# Side-chain replacements in a minibinder for the KBTBD8 BTB domain

The target is the BTB domain of human Kelch repeat and BTB domain-containing protein 8 (KBTBD8).

Target sequence: TDIVVEVDHGKTFSCHRNVLAAISPYFRSMFTSGLTESTQKEVRIVGVEAESMDLVLNYAYTSRVILTE

Starting minibinder: MSKKEKLLKRADEKFELILKIAKENFSDPELSEKIAEKGYKILKKVIEENGGSPIKAFEKLKEFDIEVAKEYPSSEIPQFNAQLFINFMSVFNN

Folding the sequences together gives this model.
């Protein structure tokens, strides 16, 4: 893992930037912009519950594995 | 209540949450609400046509997020789309 995502209530997830970029253009833009944000080792997203984020990450990792096969 | 009807009800509930987020957390709430409405229609179509497939919803909502980011590249809109995407996907949480 190379980044930590914090969601509501201080819950965190250790992730990979390329997986987050695959989930959302927000992360893709953040990591490719050349701004200070592109080098951050943690990122916070508001309005998201831990259970919701966990479900999305599971799909993102599964879909990524399926696509690379 | 059928599985489809339960998923549609959850979609309505998440849409209300997303509208509240748009109104309270972003400088362009009218645009954010329009984007939320489009995403909501996509989610409902997946539920109605694909039997509530989470993988299909993931694909369609991700395509939508990419399109919106190209049209509105500001950091506020992609941030809102990330919240929208995650909350709409939670409809399939069991």

Everything said here about structures and binding comes from computed predictions, not measurements.

## K62R/A82F/M89E

In the starting binder, K62 hydrogen-bonds to the backbone of target A22, A82 touches target Y26, and M89 lies against target L55, V56 and Y59. Does replacing all three make a stronger binder or a weaker one?

Neither: predicted binding is about equivalent, so the start remains the running best. R62 keeps the hydrogen bond, E89 keeps the same neighbors, and F82 reaches target S24, F27, I45 and M53. Binder N87 loses its hydrogen bond to target G47, so gains and losses may cancel.

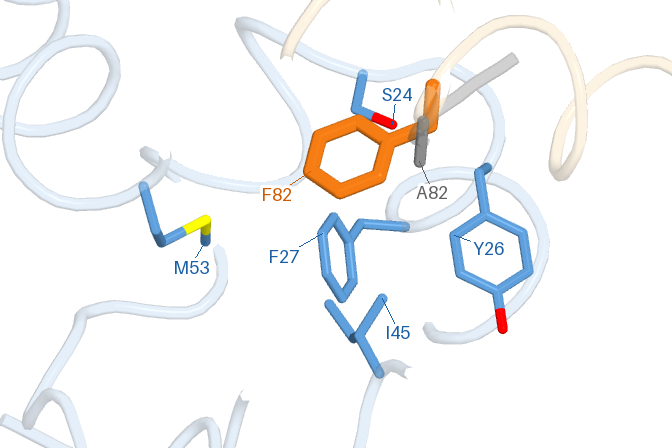
A82F beside target S24, Y26, F27, I45 and M53, with the old side chain gray, the new one orange and target residues blue. Only one of the repeated predictions is pictured each time, with dashes for its possible hydrogen bonds; the discussion ignores those that don't recur across predictions.

## K62S/S75I/P78I

Binder K62 meets target A22, while P78 rests on target Y26 and S75 only grazes it. Does this trio of replacements hurt or help?

It hurts predicted binding. The candidate has no reliable placement on the target, so contacts cannot tell us why.

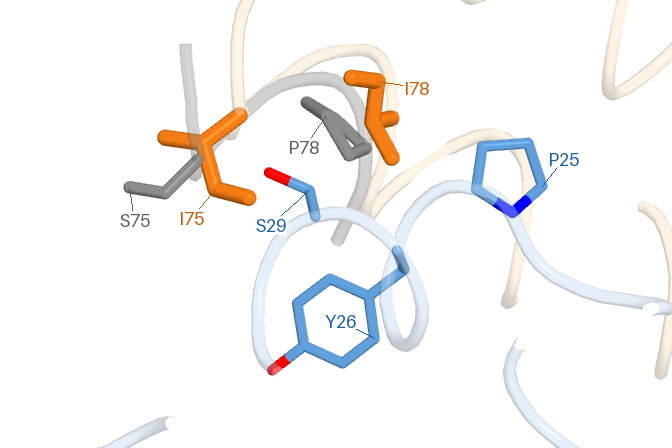
P78I and S75I with target P25, Y26 and S29.

## D65I/P78V/M89L

Binder D65 and P78 touch target P25 and Y26 respectively, and M89 covers target L55, V56 and Y59. What happens when all three become branched and hydrophobic?

Binding is predicted to deteriorate. No trustworthy bound arrangement emerges, and no single replacement can be blamed.

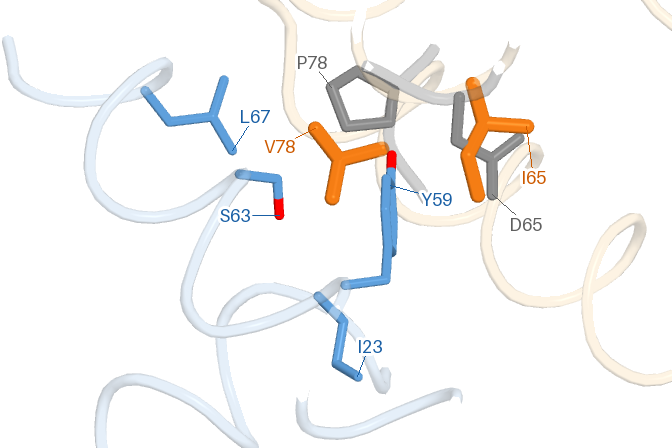
P78V and D65I, with the old binder overlaid on the new pose, near target I23, Y59, S63 and L67.

## N50G/I86L/M89F

Binder N50 sits in a loop without steady target contact. On helix 4, I86 nestles among target V48, S52, M53 and V56, a turn from binder M89. How does this candidate compare with the running best?

It is expected to underperform. Its position on the target is too uncertain to interpret.

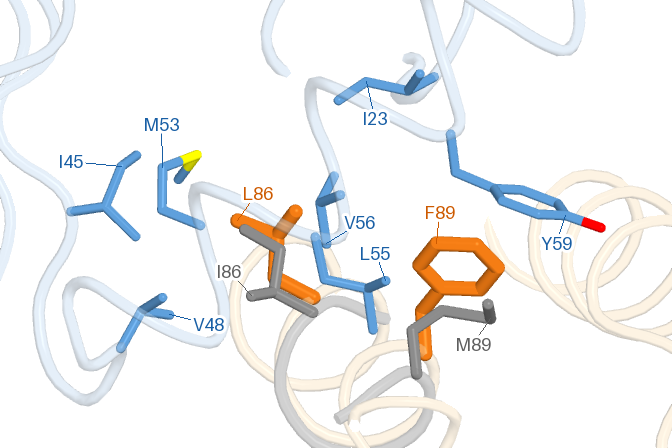
I86L and M89F among target residues including V48, M53, V56 and Y59.

## I86L

Here only the binder's isoleucine changes, facing target V48, S52, M53 and V56. Is the leucine version stronger or weaker?

Weaker, the prediction says, and again without a dependable pose. The two side chains are equal in size and similarly greasy, which suggests that shape matters in this hydrophobic patch.

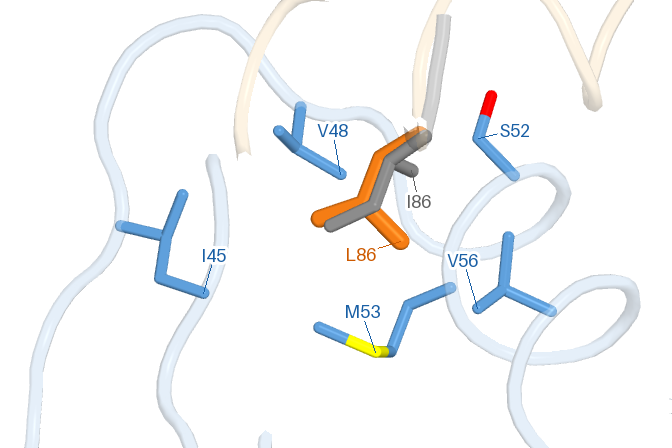
I86L with target I45, V48, S52, M53 and V56.

## P78V/I86M/S90Y

These replacements all fall on binder helix 4, where P78 touches target Y26, I86 occupies the hydrophobic patch, and S90 meets target S52. Do they help or hurt?

They help predicted binding, and this candidate becomes the running best. V78 spans target P25 and Y26, M86 holds target V48, M53 and V56 and makes a backbone hydrogen bond to S52, and Y90 extends to target E51. Flexible methionine may fit the patch well, and removing proline may steady the helix, but the credit cannot be divided.

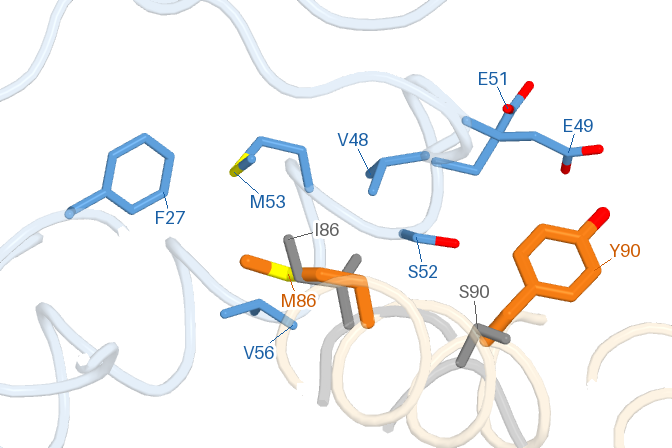
I86M and S90Y with target residues including V48, E51, S52 and M53.

## K34A/V78D/M89F

Binder K34, on helix 2, has no steady target partner. V78 covers target P25 and Y26, and M89 touches target V56 and Y59. What becomes of binding with these replacements?

It declines in the prediction. D78 keeps valine's neighbors and F89 adds target L55. Placing a charge against two rings could be costly, though that change is not tested alone.

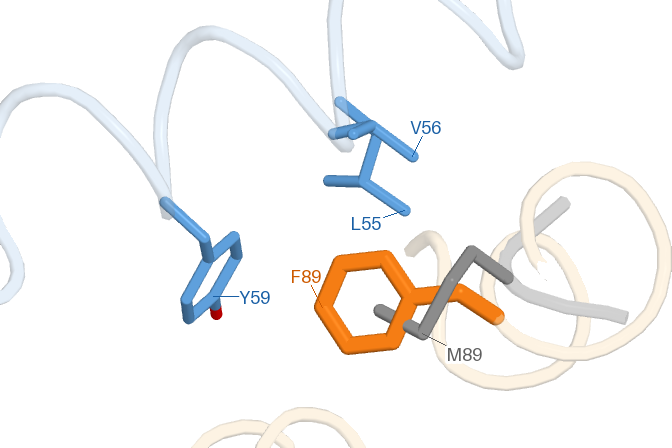
M89F with target L55, V56 and Y59.

## F26Y/M86I

Binder F26 is a loop residue with no lasting target contact, while M86, against target V48, M53 and V56, reverts to isoleucine. How does the pair measure up?

It is predicted to fall short of the running best. The new tyrosine stays off the interface and I86 occupies the familiar patch, but binder Q83 loses its hydrogen bond to target V46. That hints at a preference for methionine, although the loop replacement could contribute.

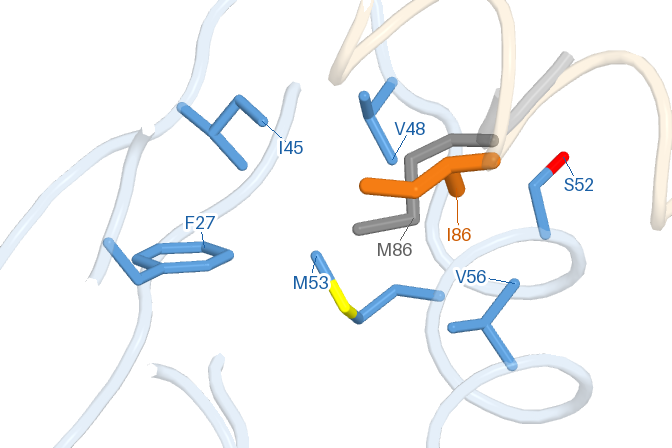
M86I with target F27, I45, V48, S52, M53 and V56.

## Q79E/Y90G

Binder Q79 leans on target Y26, and Y90 lies over target E51 and S52. Does adding a charge and removing a ring give a stronger or weaker binder?

A slightly stronger one, as modelled, and it becomes the running best. E79 still touches target Y26, while G90 hardly reaches target S52. Binder K14 gains a salt bridge to target E49, perhaps because losing the ring lets helix 1 approach.

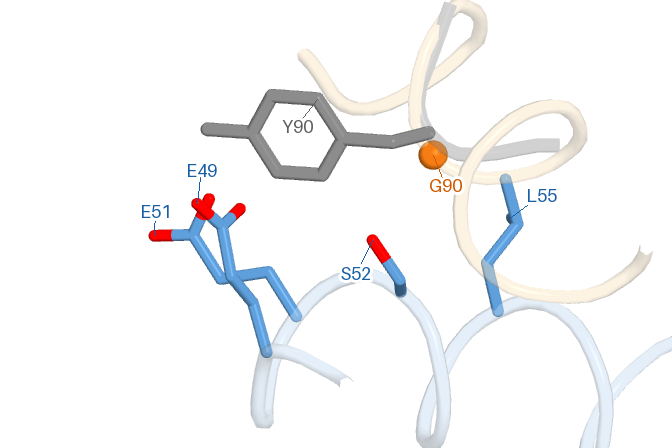
Y90G with target E49, E51, S52 and L55.

## V91A

Binder V91 lies on helix 4 without consistently touching the target. Does trimming it hurt or help?

It helps slightly in the prediction and is carried forward. A91 has no steady contact either, but binder L17 now meets target E49, I21 meets target G47, and N87 hydrogen-bonds to the backbone of target E49. The smaller side chain may let helices 1 and 4 settle against this target loop.

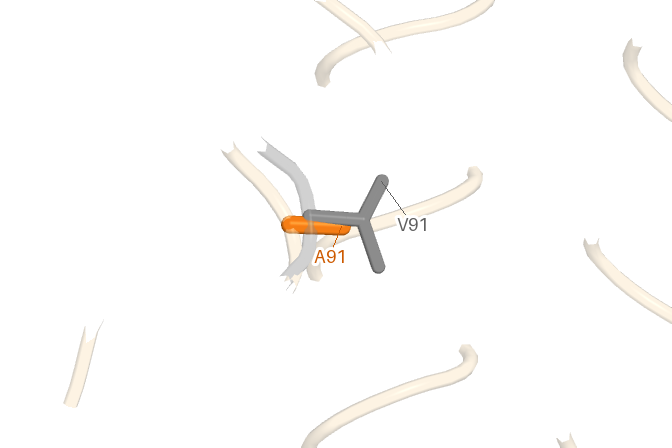
V91A, with no target residue near enough to draw.

## I55W/F58M/I66L

On binder helix 3, I55 touches target Y59, F58 sits among target I23, Y59 and A60, and I66 meets target P25. What happens to binding when they change together?

It is expected to weaken. W55 adds target T62, S63 and I66, but M58 contacts target V56 and Y59, giving up I23 and A60. The tryptophan's wider reach may not repay the loss of the phenylalanine ring.

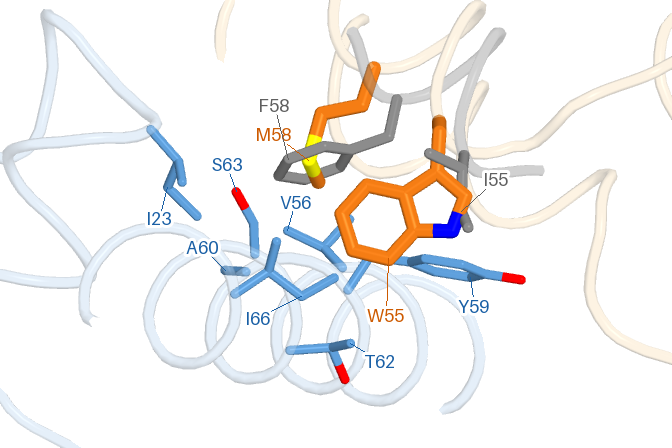
F58M and I55W with target residues including I23, Y59, A60 and S63.

## F58Y/M89W/N93H

Binder F58 and M89 both touch target Y59, while N93 hydrogen-bonds to target E51 and rests on target L55. How does a candidate with larger residues at all three fare?

It is predicted to do far worse than the running best, with no convincing docked pose. Crowding around target Y59 is plausible, but remains a guess.

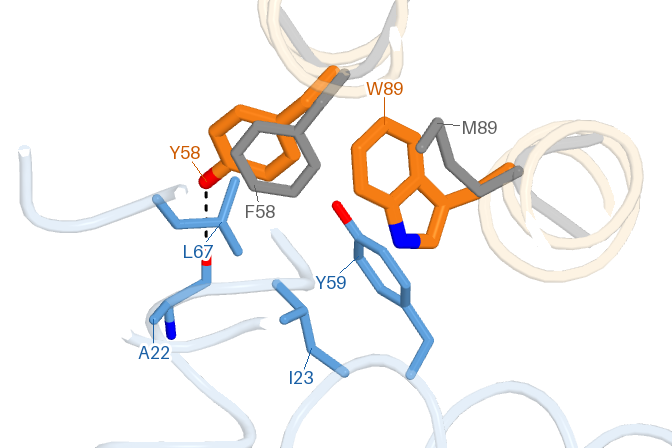
F58Y and M89W, with the old binder overlaid on the new pose, near target A22, I23, Y59 and L67.

## A82W/Q83W/N93W

Binder A82 touches target Y26, Q83 hydrogen-bonds to the backbone of target V46, and N93 to target E51. Do three tryptophans make the binder stronger or weaker?

Weaker, by prediction. W82 adds target S24, F27 and M53, while W83 and W93 hydrogen-bond to target G47 and E49 respectively. However, binder L17 and I21 lose the target loop, and M86 loses target F27. The added bulk may displace existing contacts.

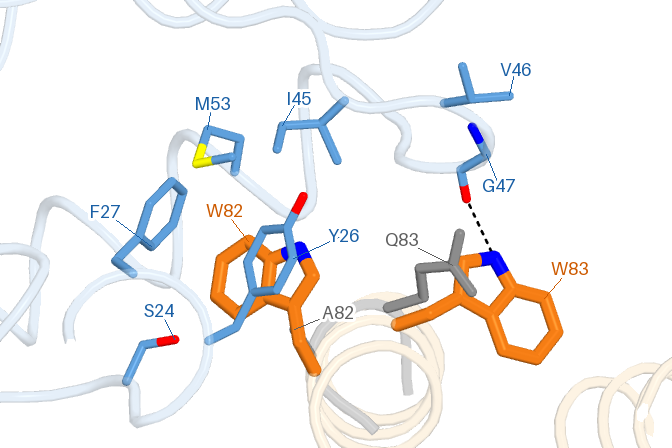
A82W and Q83W with target residues including Y26, F27, V46 and G47.

## L17I/V78L/M86L

Binder L17 touches target E49, V78 covers target P25 and Y26, and M86 reaches target F27, V48, M53 and V56. Do these conservative replacements help or hurt?

Neither, as modelled, and the running best stands. I17 leaves the target, L78 loses target P25, and L86 loses target F27. New contacts from binder F85 to target V56 and binder M89 to target L55 may compensate.

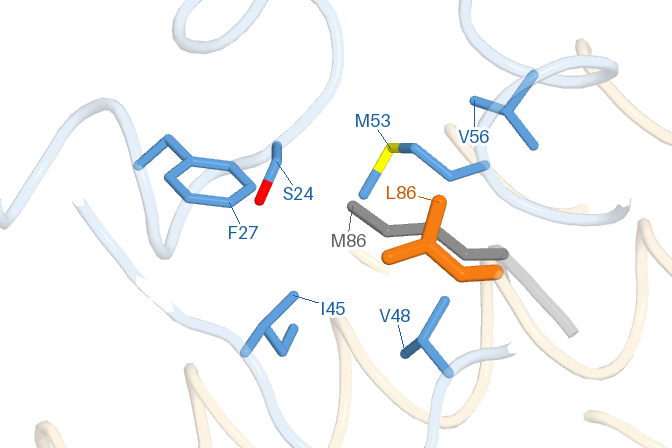
M86L with target S24, F27, I45, V48, M53 and V56.

## L17I/A69K/M86L

Binder L17, beside target E49, and M86, in the hydrophobic patch, change as before. They are joined by A69, which rests against target P25. Where does that leave binding?

Predicted binding drops sharply, and no pose is reliable. Suspicion falls on the long, charged lysine in alanine's place, though this candidate also lacks the previous one's V78L.

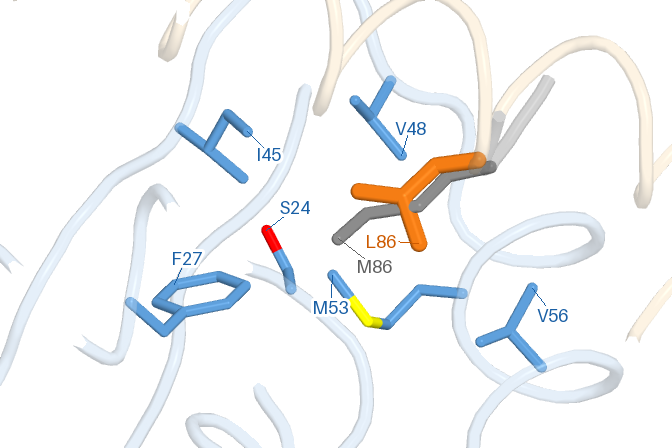
M86L amid target residues including F27, V48, M53 and V56.

## G90S

Binder G90 only brushes target S52 and L55. How does restoring the original serine compare with the running best?

It is predicted to underperform by a wide margin. S90 touches target S52, but binder K14, L17 and I21 lose their contacts with target E49 and G47. Glycine may permit the arrangement that engages helix 1. Size alone is an incomplete explanation, since tyrosine here was part of an earlier improvement.

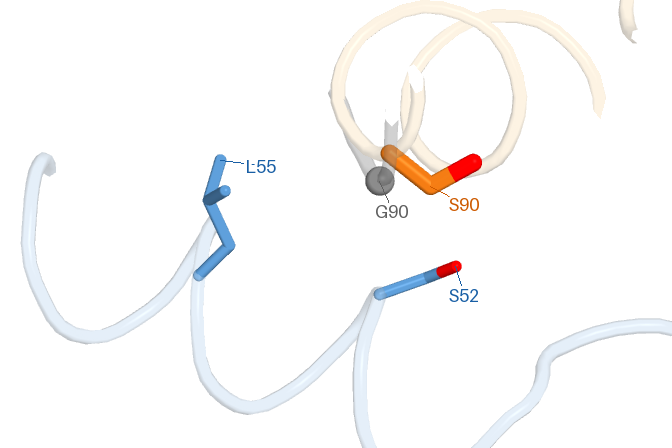
G90S with target S52 and L55.

## E30K/M86L

Binder E30, on helix 2, makes no regular target contact, whereas M86 touches target F27, V48, M53 and V56. Is this candidate stronger or weaker?

Its computed binding is weaker. K30 stays off the interface, L86 again misses target F27, and binder F58 loses target I23. Leucine's shorter reach may matter, but it was tolerated in one combination, and the charge reversal could also contribute.

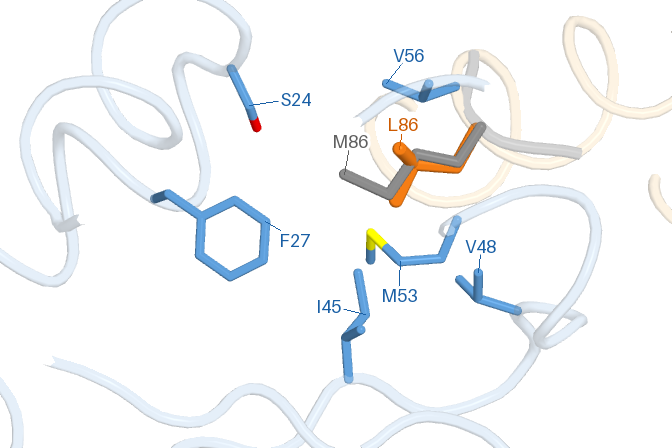
M86L facing target residues including F27, I45, V48 and M53.

## L17H/P54K/V78W

Binder L17 meets target E49, P54 touches target Y59, and V78 covers target P25 and Y26. Does replacing them hurt or help?

Neither: predicted binding stays about level, and the replacements are not kept. H17 hydrogen-bonds to the backbone of target G47, K54 retains target Y59, and W78 touches target Y26 and S29. Contacts lost by binder I21, F58 and I66 may offset the gains.

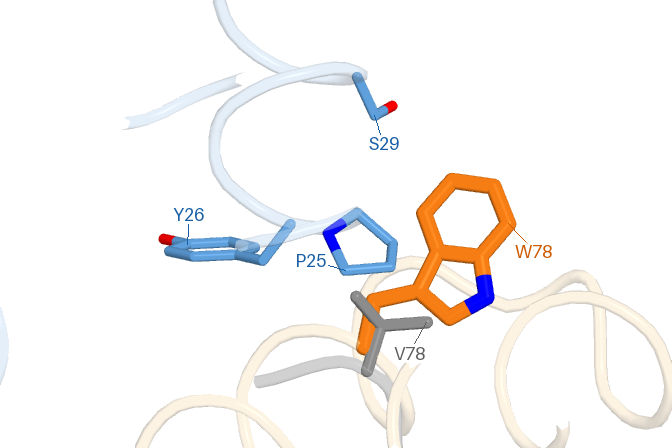
V78W with target P25, Y26 and S29.

## What this target wants from a binder

The overall best design carries P78V/Q79E/I86M/S90G/V91A. It is predicted to bind far better than the start, with moderate confidence in its interface.

Final sequence: MSKKEKLLKRADEKFELILKIAKENFSDPELSEKIAEKGYKILKKVIEENGGSPIKAFEKLKEFDIEVAKEYPSSEIVEFNAQLFMNFMGAFNN

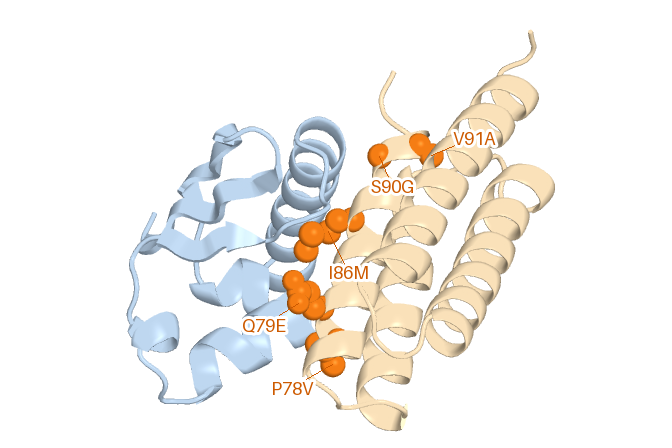
The final complex, with the target pale blue, the binder pale orange and side chains that differ from the start as orange spheres.

The predictions favor a largely hydrophobic face on binder helices 3 and 4. Methionine at 86 reaches target F27, V48, M53 and V56, while candidates with leucine there at best break even. Valine suits position 78 against target P25 and Y26, with alanines nearby at 69 and 82. Around target Y59, the favored pair is an aromatic F58 and a flexible M89.

The target's stretch from V46 to E51 calls for polar partners. Binder Q83 and N87 hydrogen-bond to its backbone, K14 pairs with target E49, and N93 bonds to target E51. Glycine at 90 and alanine at 91 appear to help binder L17 and I21 reach the same stretch, and each is supported by a single-replacement comparison.

The predictions argue clearly against restoring serine at 90. More tentatively, since these changes came in groups, they disfavor charges at 69 or 78, aromatic rings at 89, and several tryptophans at once. Extra reach from a large side chain seems to be worth little when it costs contacts elsewhere.